# Mutating a nanobody against RNA polymerase subunit omega

The starting design is a 121-residue nanobody that sits against a helical stretch of its target, the omega subunit of DNA-directed RNA polymerase from Verrucomicrobiota.

Starting nanobody: QVQLQESGGGLVQPGGSLRLSCAASGFTLSVPYDSWVRQAPGEGREWVSVIRTSDGKPYYVDSVKGRFTIARDNVKNTLYLLMDSLKSDDTAVYYCAKLARNPYGPIPFYWGQGTQVTVSS

Target: MKSDLVEKASEVVSDPLVLINMVSKRVRQLNSGRSPLIPTVPSMGAADIALQEIIEGKIRLTGEPING

The predicted pose of the binder on its target:
């Protein structure tokens, strides 16, 4: 189930270098204390949260939240 | 667990070349991409290249295209970054990074310790 997140996010952001840079920037923001844009559970790491946010279309290609 | 160790950095003049290596040890992880990331002082991290592990297709940011080459040695489980025509703007600590798949837990990034590349005139 969680192993599908990278594949699903890749369908939204087809350039893997763009995707990985998006994830990296968002993970840093989450680790610095910014709020997730989705409901979360304790088992989700920051990369899980970032990937799911990207799947749901809530992160700009720059890695910044959309209206977030 | 998984440990990543970069090597091959150093001080070079503009126009010079370096080959970075990243050795992985510990248990084997299935990852879709191996990657190189750099961080200059006072700046954020920038992924400069990734390679798709399934077929070896490389990707580069525009600023390094034609100058950097990413490659994997599947036998040695080692990732390389060949850097040619180096510029002062390439000065940074270079890390290899994996976005690992873990079907039973969180999806983590794995990072090396980094290797310093300094391009000075």
């Amino acid at each position: 189930m969680k192993s599908d997140l990278v594949e699903k996010a890749s369908e939204v952001v087809s350039d893997p270098l763009v995707l990985i840079n998006m994830v990296s920037k968002r993970v840093r923001q989450l680790n610095s204390g910014r709020s997730p844009l989705i409901p979360t559970v304790p088992s989700m790491g920051a990369a899980d949260i970032a990937l799911q946010e990207i799947i749901e279309g809530k992160i700009r290609l720059t890695g910044e939240p959309i209206n977030g | 667990q998984v440990q990543l160790q970069e090597s091959g950095g150093g001080l070079v003049q503009p126009g010079g070349s370096l080959r970075l290596s990243c050795a992985a040890s510990g248990f084997t992880l299935s990852v879709p991409y191996d990657s190189w990331v750099r961080q200059a002082p006072g700046e954020g991290r920038e992924w400069v290249s990734v390679i798709r592990t399934s077929d070896g297709k490389p990707y580069y940011v525009d600023s390094v295209k034609g100058r950097f080459t990413i490659a994997r040695d599947n036998v040695k489980n080692t990732l390389y970054l060949l850097m040619d025509s180096l510029k002062s703007d390439d000065t940074a600590v270079y890390y290899c990074a994996k976005l690992a798949r873990n079907p039973y837990g969180p999806i983590p990034f794995y990072w090396g310790q980094g290797t310093q590349v300094t391009v000075s005139s």

In the binder, Tyr33 of CDR1 rests on target Pro16. In CDR2, Val50 meets target Leu17, and Tyr59 covers both target residues. Framework Val61 also touches Leu17, while framework Trp47 lies across target Leu17, Ile20 and Ser24 and makes a backbone hydrogen bond to Asn21.

All structures here are computed, so every effect on binding is a prediction rather than a measurement. Numbering is sequential along each chain and follows no antibody scheme. Each trial mutates the best design so far, called the reference.

1. What does I107L do in CDR3? It is predicted to be neutral, and the reference stands. Ile107 only grazes target Ala47, whereas leucine settles against it and makes a backbone hydrogen bond to Asp48. The binder shifts, bringing CDR1 onto target Val6 but losing the hydrogen bond to Asn21 and its own Val61 contact. Gains and losses may cancel.

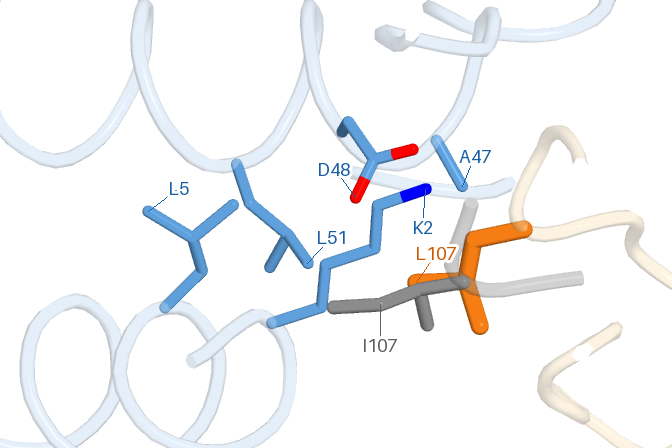
I107L near target Leu5, Ala47, Asp48 and Leu51, with the old side chain gray, the new one orange and target residues blue. The close-ups each come from a single predicted structure, whose polar contacts are dashed; the text follows the consensus of the predictions, so the two can differ.

2. How does Y33L fare together with Y59K? The pair is predicted to be strongly deleterious and is dropped. Both aromatic rings over target Pro16 are gone, and the binder can no longer be placed reliably. Losing that cover may matter, but neither mutation can be blamed alone.

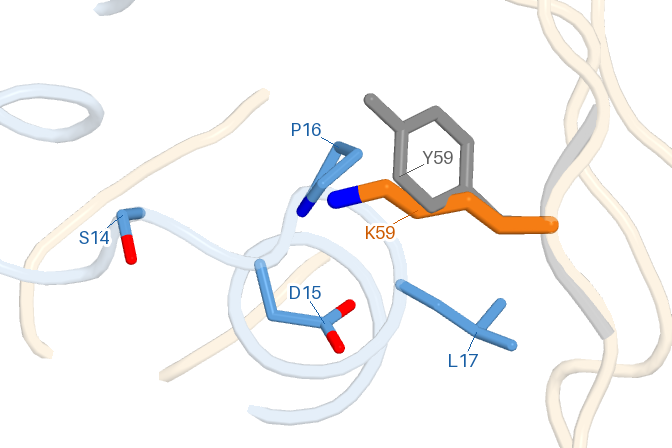
Y59K, overlaid on the reference pose, beside target Asp15, Pro16 and Leu17.

3. What if Y33L is paired with Y59V? Again the prediction is strongly deleterious, with no dependable pose. Both replacements are nonpolar, which suggests that hydrophobicity alone cannot replace the broad tyrosine rings around target Pro16 and Leu17.

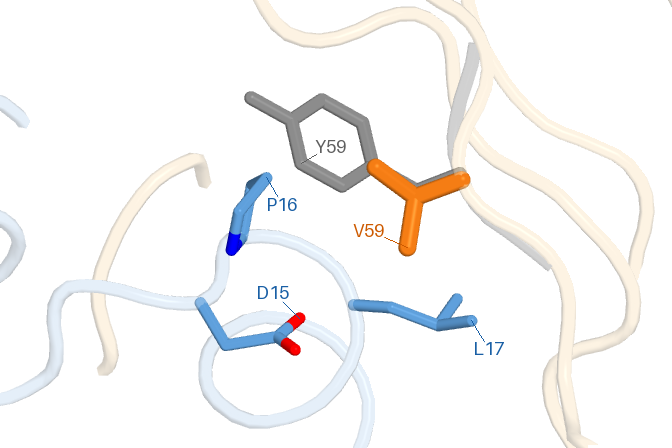
Y59V, overlaid on the reference pose, beside target Asp15, Pro16 and Leu17.

4. What follows from L99F in CDR3? The predicted effect is neutral, so leucine stays. Leu99 has no lasting contact, while the larger phenylalanine reaches target Val6, Val23 and Leu51. As the pose moves, binder Tyr33 also hydrogen-bonds to target Ser10, but the same contacts are lost as in trial 1, perhaps offsetting the gains.

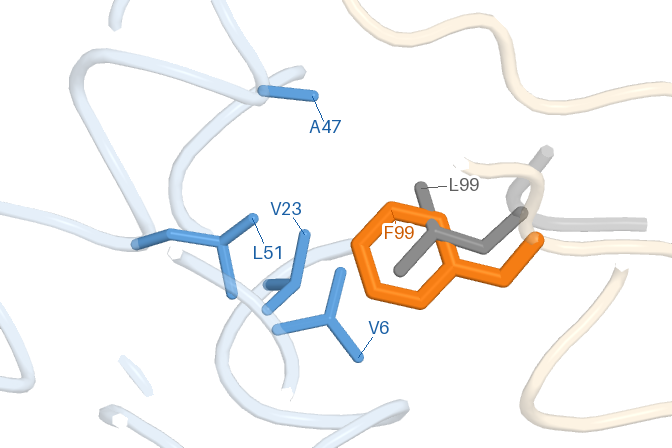
L99F among target Val6, Val23, Ala47 and Leu51.

5. How do Y59F and L99Y act together? They are predicted to be strongly deleterious and are discarded. The ring over target Pro16 and Leu17 loses its hydroxyl, and position 99 gains one. That new polar group might suit the nonpolar patch reached by Phe99 poorly, but without a trustworthy pose the cause remains open.

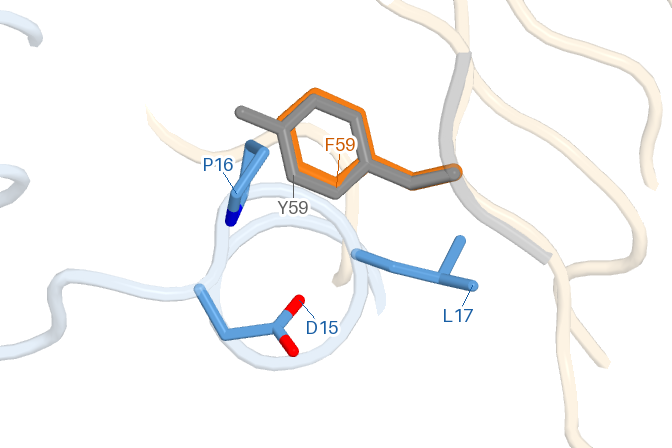
Y59F, overlaid on the reference pose, near target Asp15, Pro16 and Leu17.

6. What happens with Y33F and P106R? This pair is predicted to be beneficial and becomes the reference. Where Tyr33 touches only target Pro16, Phe33 nestles among Val6, Pro16, Leu19 and Ile20, a nonpolar setting for a nonpolar ring. In CDR3, the unengaged Pro106 gives way to an arginine that hydrogen-bonds to the backbone of target Pro42 and Ser43 and lies against Asp48. The pose shifts, also bringing binder Arg45 near the like-charged target Arg28. Either mutation, or both, could supply the benefit.

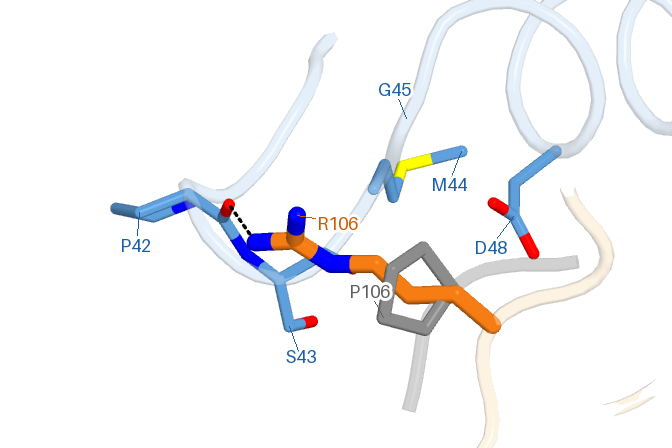
P106R beside the target loop from Pro42 to Gly45, and Asp48.

7. What does F109Y do in CDR3? It is predicted to be deleterious, and phenylalanine stays. Phe109 lies on target Ile20, Val23 and Ser24. Tyrosine loses Val23, plausibly because its hydroxyl is ill suited to that nonpolar surface. Binder Ile107 gains target Leu5, but binder Arg52 leaves Ser10 and Arg106 loses its bond to Pro42.

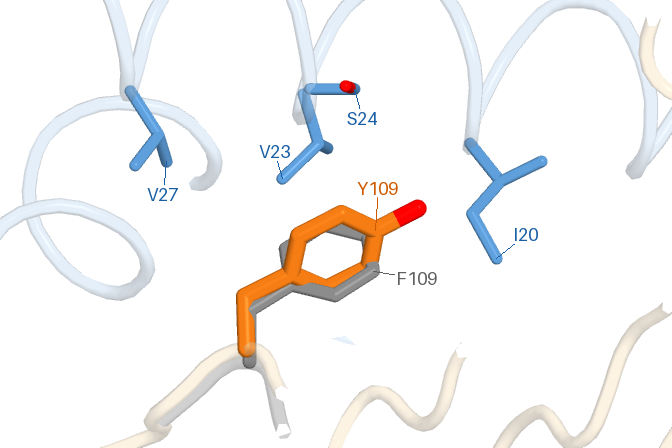
F109Y against target Ile20, Val23, Ser24 and Val27.

8. What comes of S35L with R106N? The result is predicted to be strongly deleterious, leaving the reference unchanged. Ser35 in CDR1 just brushes target Ile20, so leucine may crowd the interface, while asparagine may be too short for the loop that Arg106 reaches. No reliable pose emerges to test either idea.

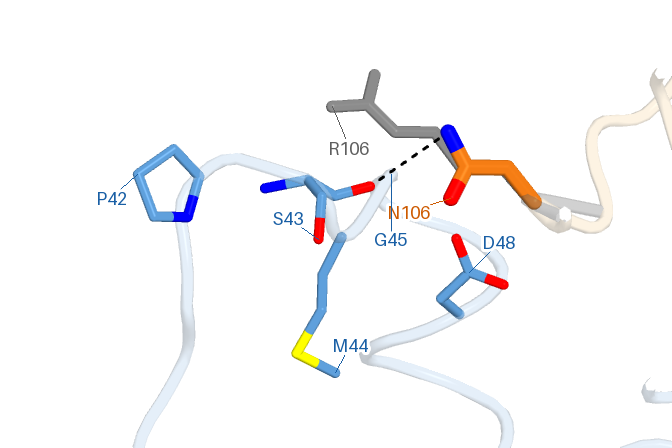
R106N, overlaid on the reference pose, near target Pro42, Ser43 and Asp48.

9. How does P32F in CDR1 fare? It is predicted to be beneficial and is carried forward. Both residues touch target Val6, and binder Arg52 stops pressing against target Ser10, so the contacts do not explain the gain. The ring may cover Val6 better, or removing proline may relax the loop.

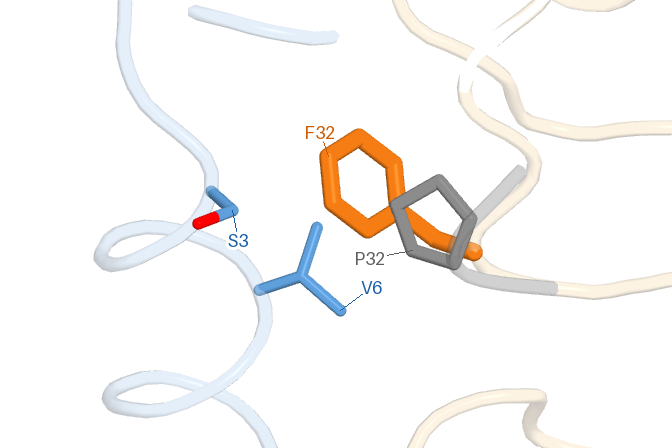
P32F next to target Ser3 and Val6.

10. What is the effect of P108V in CDR3? The prediction is beneficial, and Val108 joins the reference. Proline makes no stable contact and valine only skims target Ala47, but neighboring binder Ile107 now rests on that alanine. A less constrained backbone may help the loop settle.

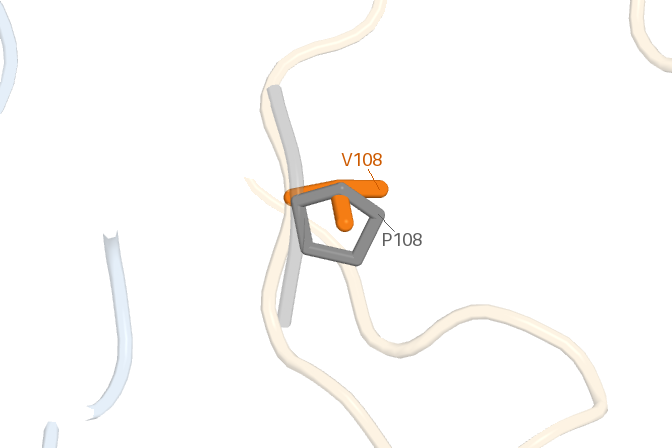
P108V, with no target residue close enough to draw.

11. What does T28N do in CDR1? It is predicted to be neutral and is not kept. Neither small polar side chain engages the target steadily, which probably explains the indifference.

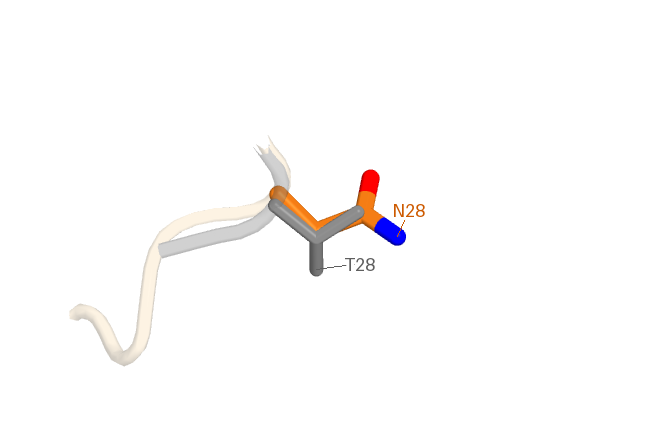
T28N, with no target residue near enough to show.

12. How do F32S and I107Y behave together? Their combined effect is predicted to be neutral, so the reference holds. Ser32 still touches target Val6. Tyr107 keeps target Leu5, Leu51 and the backbone hydrogen bond to Asp48, trading close contact with Ala47 and Asp48 for Val6 and a hydrogen bond to Asp4. Both positions may be tolerant, or opposing effects may balance.

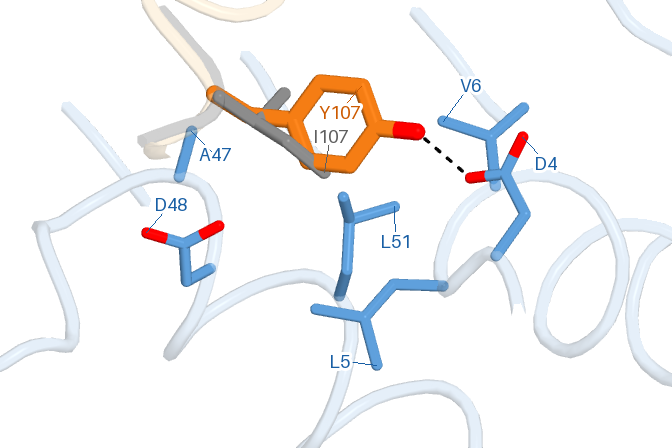
I107Y among target Asp4, Leu5, Val6, Asp48 and Leu51.

13. What about F33Y with I107P? This combination is predicted to be deleterious and is set aside. Tyr33 keeps the partners of Phe33. Pro107 loses target Leu5 and the backbone hydrogen bond to Asp48, consistent with proline lacking an amide hydrogen. Binder Arg106 also loses its bond to Pro42, although Arg101 gains a salt bridge to target Asp4. Proline seems the likelier cause, but a buried tyrosine hydroxyl could contribute.

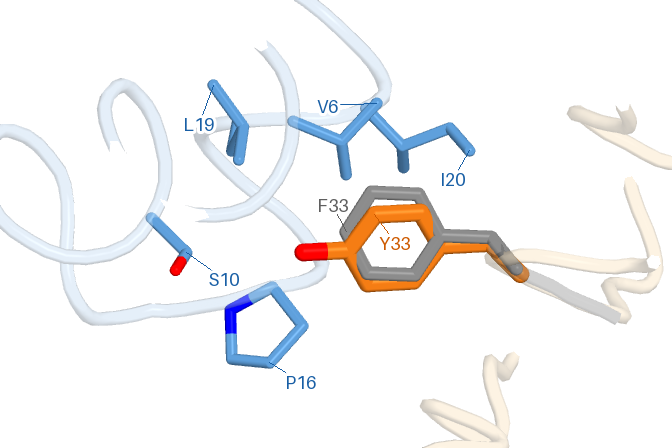
F33Y among target Val6, Ser10, Pro16, Leu19 and Ile20.

14. What results from K57R in CDR2? A neutral effect is predicted, and lysine remains. The positive charge is preserved, and neither side chain holds a contact with the target.

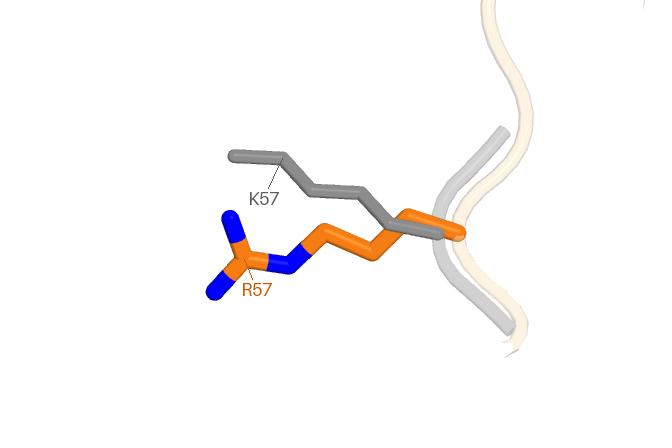
K57R, with no target residue within drawing range.

15. How does S54R in CDR2 fare? It too is predicted to be neutral and is not adopted. Serine has no steady partner, while arginine reaches target Glu7 and forms a salt bridge. The cost of dehydrating the charges and ordering a long side chain may absorb the gain.

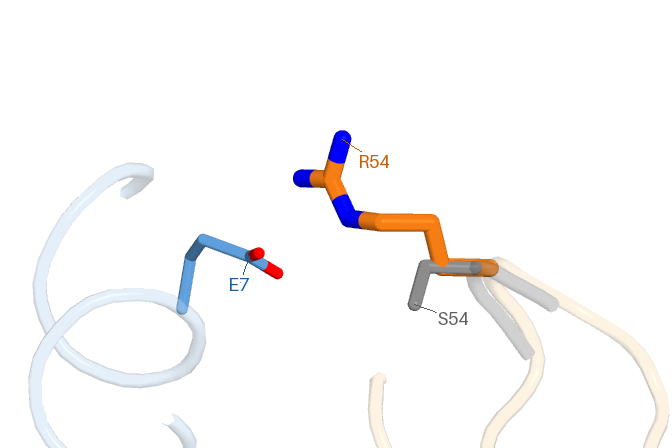
S54R beside target Glu7.

16. What does Y59K do alone? It is predicted to be neutral, so tyrosine stays. Lysine preserves the contacts with target Pro16 and Leu17, presumably through its hydrocarbon stem, and adds a salt bridge to Asp15. This casts suspicion on Y33L in trial 2, although the reference has changed since then.

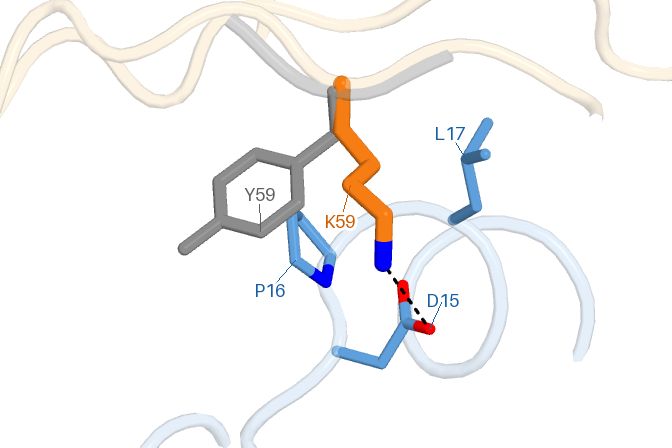
Y59K beside target Asp15, Pro16 and Leu17.

The best design carries P32F, Y33F, P106R and P108V. Together they are predicted to be strongly beneficial relative to the start, and the interface is modeled with confidence.

Final nanobody: QVQLQESGGGLVQPGGSLRLSCAASGFTLSVFFDSWVRQAPGEGREWVSVIRTSDGKPYYVDSVKGRFTIARDNVKNTLYLLMDSLKSDDTAVYYCAKLARNPYGRIVFYWGQGTQVTVSS

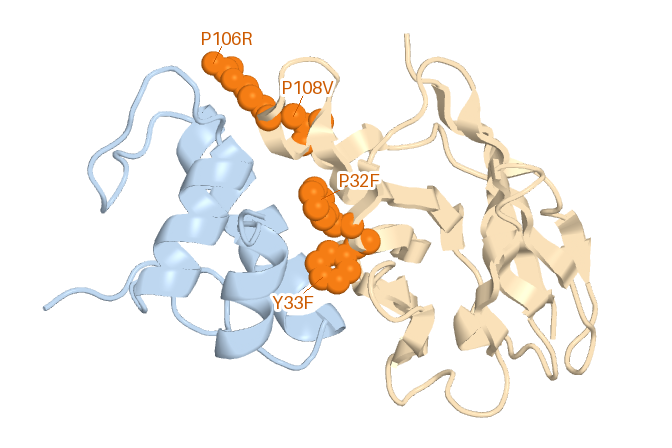
The final complex, with the target pale blue, the binder pale orange and side chains that differ from the start as orange spheres.

The predictions favor a binder that covers this target's helices with nonpolar side chains. Binder Phe33 fits among target Val6, Pro16, Leu19 and Ile20, while Phe109 and Trp47 cover the surface around target Ile20 and Ser24. Binder Val50 and Tyr59 cover target Pro16 and Leu17, with lysine tolerated at 59 in the final design. In CDR3, they favor a long hydrogen-bond donor, Arg106, for the target's Pro42 and Ser43 backbone, though its benefit is seen only alongside Phe33. Position 107 appears to want a sizable, mostly nonpolar side chain and a backbone free to bond to target Asp48. Phenylalanine at 32 and valine at 108 are each preferred to proline.

The predictions disfavor tyrosine at 109. They also caution against leucine at 33 or 35, asparagine at 106, proline at 107, and Y59F with L99Y, all tested only in pairs. Extra salt bridges from positions 54 and 59, and conservative changes away from the interface, bring no predicted gain.